Designing a minibinder against a Sel1 repeat protein

A leucine on one of the target's helices, next to a tyrosine, sits at the heart of the site explored here. The target is a Sel1 repeat family protein from Comamonadaceae, possibly just one domain of it, and the binder is a helical miniprotein of 75 residues. Every structure and outcome below is a computer prediction, not a laboratory measurement.

Target sequence: MANEEIDVLWQINYKGVCFANGEFGPIDNRLALKYYLKAACAGYVESLWNAGSMLIEGEELVEAEPALGMLLIRMAADRFQTSACLYISRCYELGRFGLPLNPDLTKYWTCAAYKIERFEPVSDAAELELVRSYPLVKQFLSLADS

Starting binder: MSEKDLKRLEKKLKEAKEALEKVSKDDTWIRAALILLINRIEKVIKNNEDSREVALAINFYNFVMRKFGGKPLKQ

The central leucine is the target's L86. At the outset, the binder reaches it with W29, A33 and L36 from helix 2, and with F60 and F63 from helix 3. Each candidate is made from the current lead and compared with it, beginning with the starting binder. Mutations always refer to the binder.

1. Which word fits binding with A32G and F68Y together: stronger or weaker? Weaker, the prediction says. On helix 2, A32 rests against the target's Y114, which glycine only grazes. On helix 3, Y68 keeps the contact that F68 makes with the target's Y87. Losing a methyl group and loosening a helix are plausible costs, but neither mutation is tested alone.

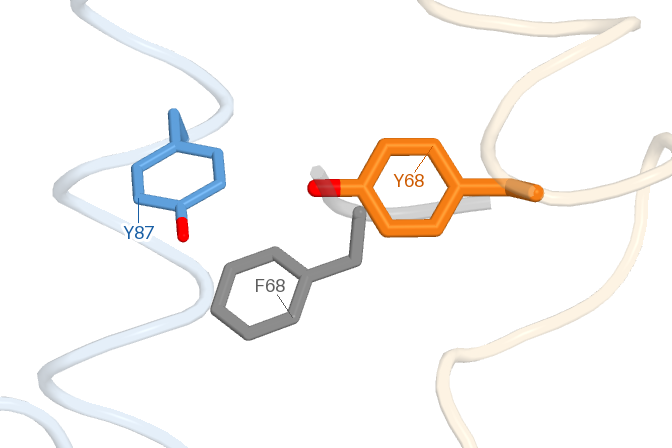
F68Y beside the target's Y87, with the old binder laid onto the new pose, the old side chain in gray, the new one in orange and target residues in blue. Each close-up shows one of several predicted models, with close polar atoms joined by dashes; the discussion ignores those that don't recur across predictions.

2. Are W29M and F68Q expected to raise affinity? No, a large drop is expected. W29, on helix 2, lies against the target's L86 and R90 and hydrogen-bonds to the L86 backbone, while F68 meets Y87. Both rings are now gone, and methionine cannot donate that bond. The candidate has no reliable placement, so the blame cannot be divided.

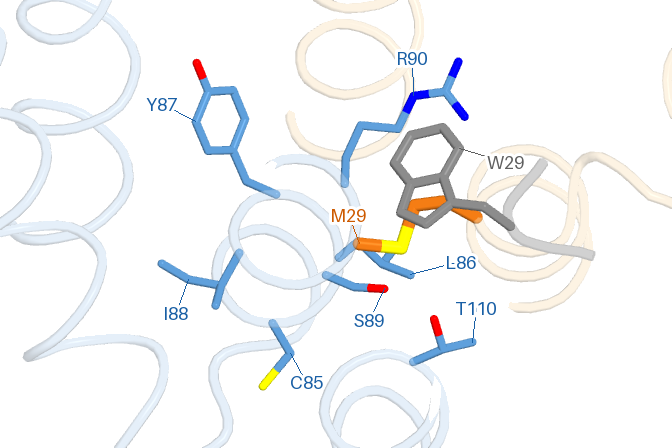
W29M overlaid on the earlier pose, near the target's L86, Y87 and R90.

3. Do W29D and N59L help or hurt? They hurt badly in the model, which cannot settle on a complex. Aspartate puts a short, charged group where tryptophan covers the target's L86. On helix 3, leucine cannot keep N59's hydrogen bond to the target's N50. Either loss could contribute.

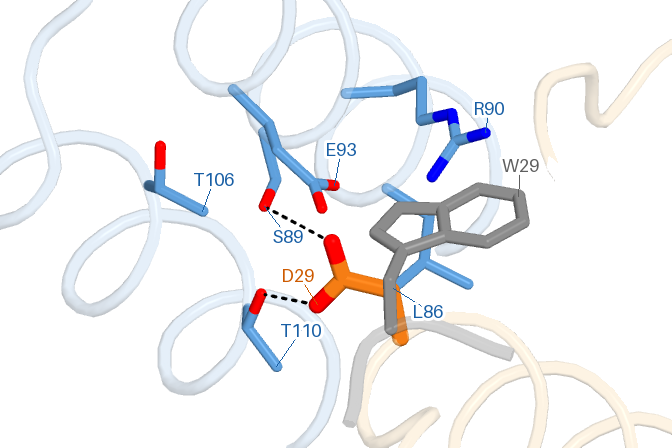
W29D with the target's L86, R90 and E93.

4. If the F68W candidate were built, would it outbind the current lead? Most likely, yes, according to the prediction. Tryptophan leans on the target's Y87 just as phenylalanine does, and its broader ring may cover more surface there. F68W is carried forward.

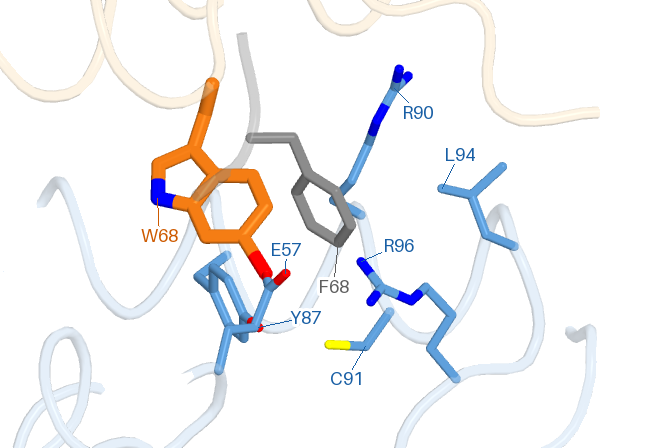
F68W among the target's E57, Y87 and R90.

5. Does R8E undermine what the current lead does well? Yes, predicted binding falls sharply. R8, on helix 1, forms a salt bridge with the target's E23. Glutamate would turn that attraction into repulsion, which may be why no dependable pose emerges.

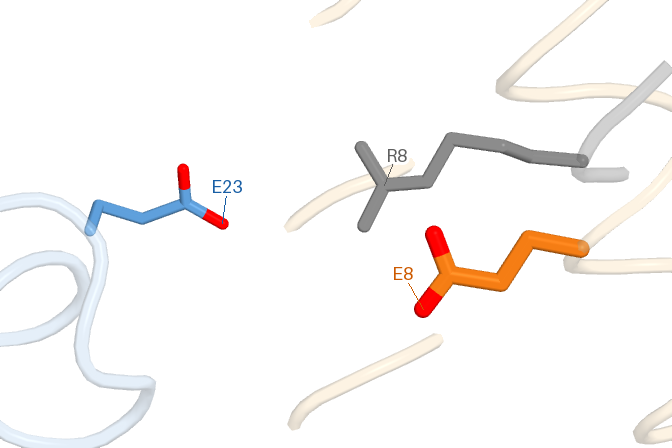
R8E and the target's E23.

6. Is binding stronger or weaker with F60S? It is computed to be weaker. F60 sits against the target's T82, S83 and L86, whereas the small, polar serine makes no lasting contact, probably leaving a gap. Elsewhere, the binder gains a hydrogen bond to W10 and packing on V17, but loses A33's contact with L86, A55's with Y14 and R52's salt bridge to D7.

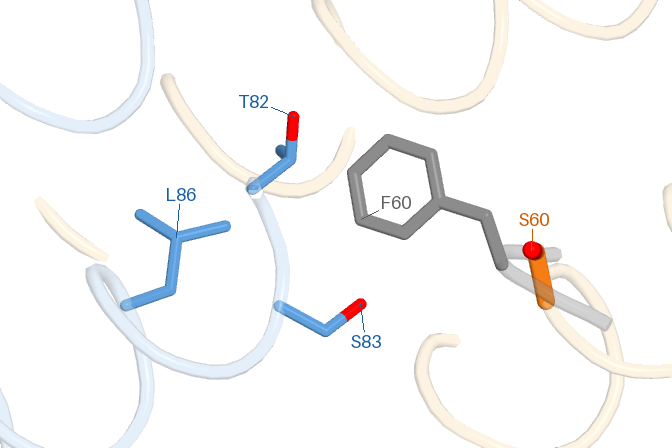
F60S facing the target's T82, S83 and L86.

7. Should we expect L56Q to increase affinity? Yes, an increase is predicted. In the current lead, L56 on helix 3 only brushes the target's N13 and E46, while glutamine settles against E46. A flexible, polar amide plausibly suits a charged neighbor better than leucine does. L56Q joins F68W in the current lead.

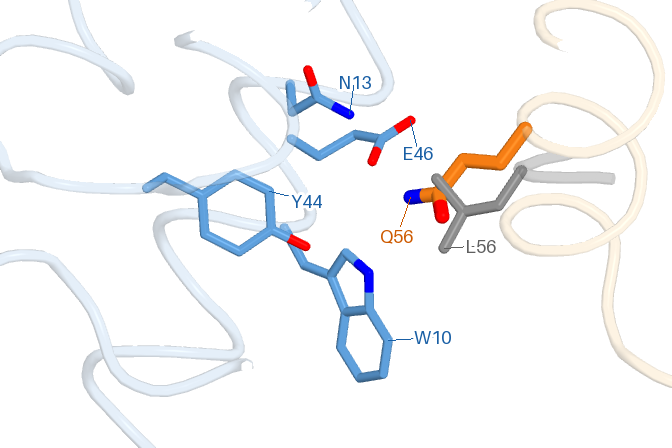
L56Q near the target's W10, N13, Y44 and E46.

8. Does A55D help or hurt? It hurts the modelled binding greatly. A55, on helix 3, tucks against the target's Y14. Aspartate finds no steady partner, and the binder adopts a different pose. A likely reason is that a carboxylate pressed against an aromatic ring would give up water without gaining a countercharge.

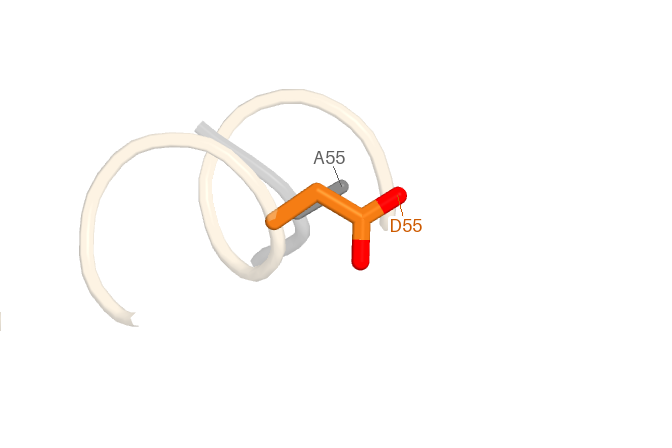
A55D with the old binder laid onto the new pose, and no target residue near enough to draw.

9. Would a Q56F candidate beat the current lead? Probably not; it is predicted to fall short. Phenylalanine keeps the contact with the target's E46 and adds W10, but the binder's W68 comes away from Y87. A rigid ring here may shift the helix at the expense of its far end.

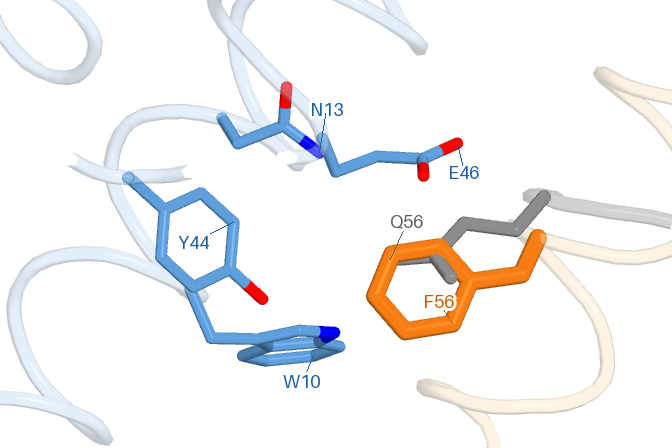
Q56F beside the target's W10, N13, Y44 and E46.

10. Does K67L erode the current lead's strengths? Yes, and the computed loss is large. K67, on helix 3, hydrogen-bonds to the backbone of the target's S53 and forms a salt bridge with the target's E59. Leucine can do neither and merely skims R90, which suggests that the polar tip matters. The binder also loses W29's contact with S89, W68's with Y87 and R52's salt bridge to D7.

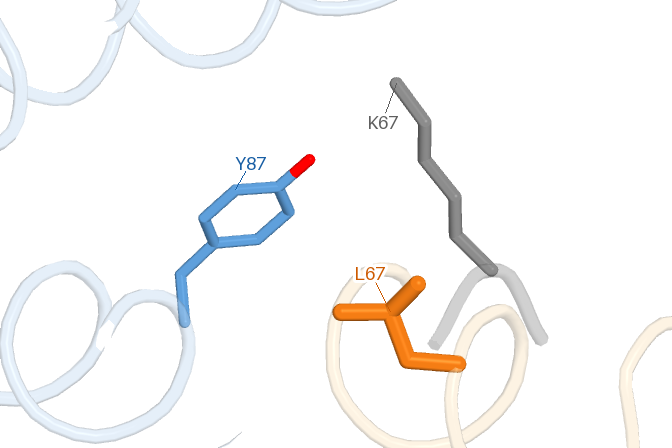
K67L and the target's Y87, with the old binder laid onto the new pose.

11. Stronger or weaker: which describes F60A? Much weaker, by prediction. Alanine does not hold the contacts that F60 makes with the target's T82 and L86. New contacts form with the target's Y44, V17 and R90, but the binder's W29 leaves S89, F63 leaves S83 and R40 loses its salt bridge to E117. Since serine also does poorly, the missing ring seems a better explanation than polarity.

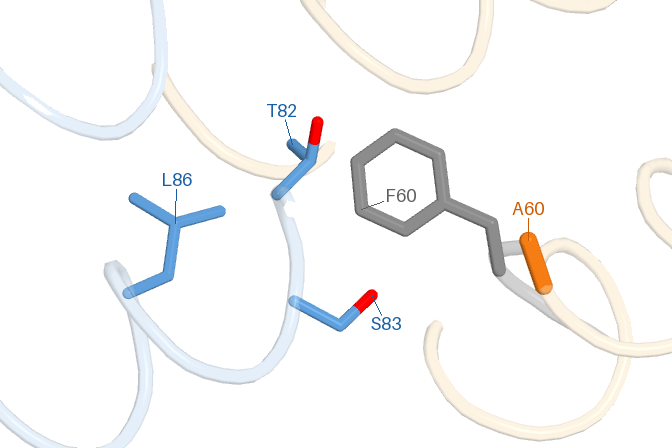
F60A opposite the target's T82, S83 and L86.

12. Is higher affinity expected from E53Y with N59L? No, little change is expected, and the current lead stays. On helix 3, tyrosine packs against the target's W10, which E53 hardly reaches. L59 trades the hydrogen bond to N50 for contact with the target's V17, and the binder's R66 gains a salt bridge to the target's E59. Gains and losses may cancel. Leucine is tolerated in this pairing, which hints that W29D is the costlier half of candidate 3.

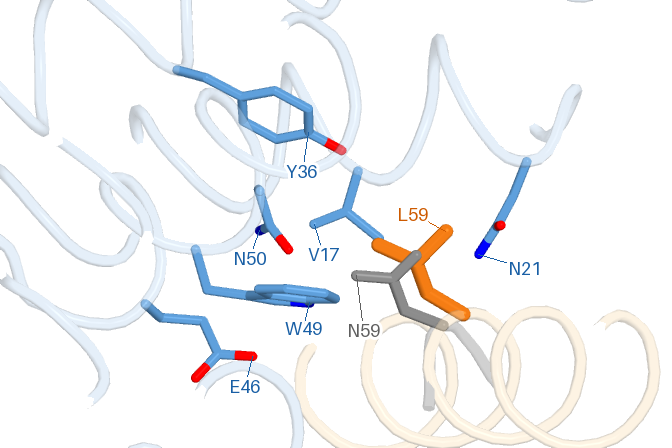
N59L among the target's V17, E46, W49 and N50.

13. Is Q56W a help or a hindrance? A serious hindrance, the model says. Tryptophan still touches the target's E46, but the binder's R8 loses its salt bridge to E23. As with phenylalanine, a bulky ring at 56 appears to disturb contacts elsewhere.

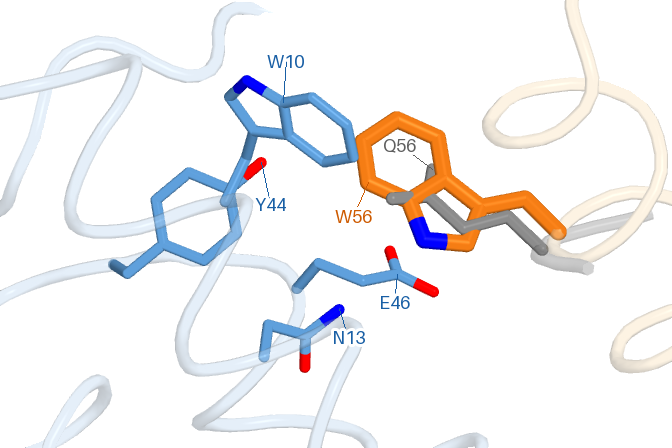
Q56W near the target's W10, N13, Y44 and E46.

14. Built with A32V and W68Y, would the binder outdo the current lead? The prediction says it probably would. Valine keeps alanine's contact with the target's Y114 and also reaches T110. Y68 has no stable contact, whereas W68 lies on the target's E57 and Y87. The binder also gives up W29's contact with S89 and K67's salt bridge. Better filling at 32 is the visible gain, though its effect is not isolated. Both mutations are carried forward.

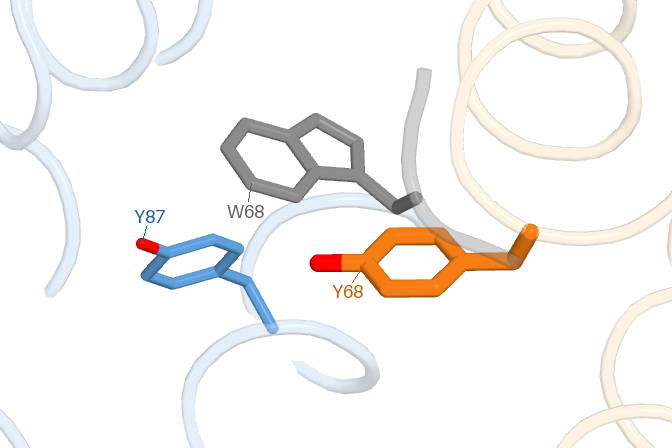
W68Y and the target's Y87, with the old binder laid onto the new pose.

15. Do A55D and Q56F undercut the current lead? Yes, severely in the prediction, which yields no trustworthy pose. Before the change, A55 lightly touches the target's Y14 and Q56 rests on E46. Each mutation does poorly alone on an earlier lead, so both may contribute.

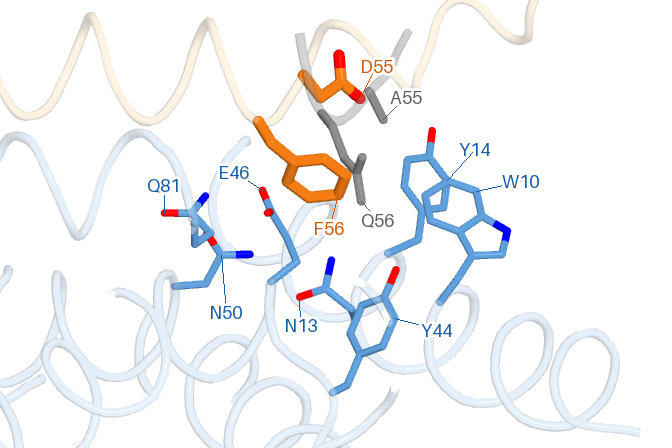
Q56F and A55D overlaid on the earlier pose, near the target's W10, Y14 and E46.

16. With L36I and Q56F, does binding grow stronger or weaker? Far weaker, as modelled, with no convincing placement. L36, on helix 2, nestles against the target's L86, A113 and Y114. Isoleucine branches closer to the backbone and might fit differently, but the accompanying ring at 56, next to E46, prevents a separate verdict.

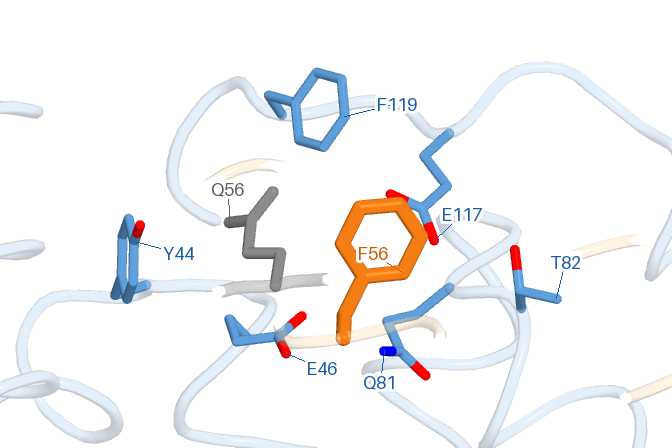
Q56F overlaid on the earlier pose, near the target's Y44, E46 and Q81.

17. Is Q56F alone expected to raise this lead's affinity? No, a steep decrease is expected. Glutamine's contact with the target's E46 gives way to an uncertain pose. Q56F is thus enough to produce a large predicted loss, so candidates 15 and 16 say little about their other mutations. The contacts do not explain why it costs more here than in candidate 9.

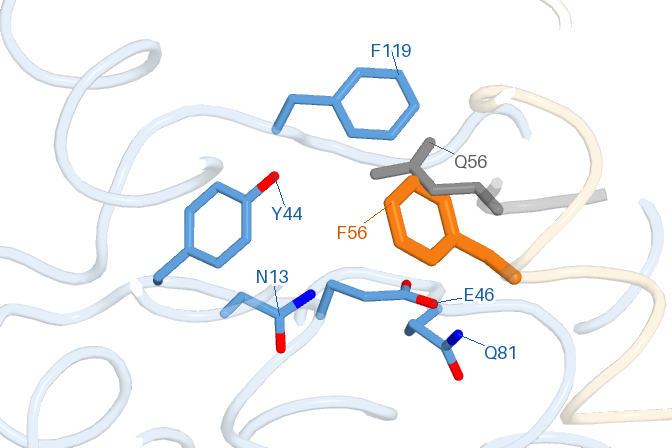
Q56F overlaid on the earlier pose, near the target's N13, Y44 and E46.

The best design overall is candidate 14, which differs from the start by A32V, L56Q and F68Y. Its predicted binding is far better than the starting binder's, and its interface is modelled with confidence.

Final binder: MSEKDLKRLEKKLKEAKEALEKVSKDDTWIRVALILLINRIEKVIKNNEDSREVAQAINFYNFVMRKYGGKPLKQ

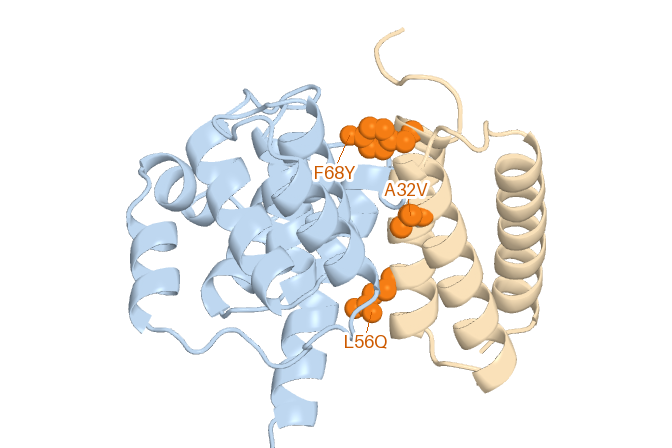
The whole final complex, with the target in pale blue, the binder in pale orange and the side chains that differ from the start as orange spheres.

The predictions favor a binder that surrounds the target's L86 with large hydrophobic side chains. W29 covers L86 and R90 and bonds to the backbone, L36 bridges to A113 and Y114, F60 covers T82, and F63 reaches W49, S83 and Y87. Of these, only F60 is tested alone, and it seems to need its bulk. Beside them, valine at 32 appears to suit T110 and Y114.

Around this core, the favored design is more polar. Q56 rests on the target's E46, N59 hydrogen-bonds to E46 and N50, R40 engages T82 and E117, and R52 lies on W10. Position 68 can do without a steady contact, at least alongside V32. The predictions argue against aromatic rings at 56, small residues at 60 and aspartate at 55. They also disfavor glutamate at 8 and leucine at 67, even though the salt bridges of R8 and K67 are absent from the final modelled interface.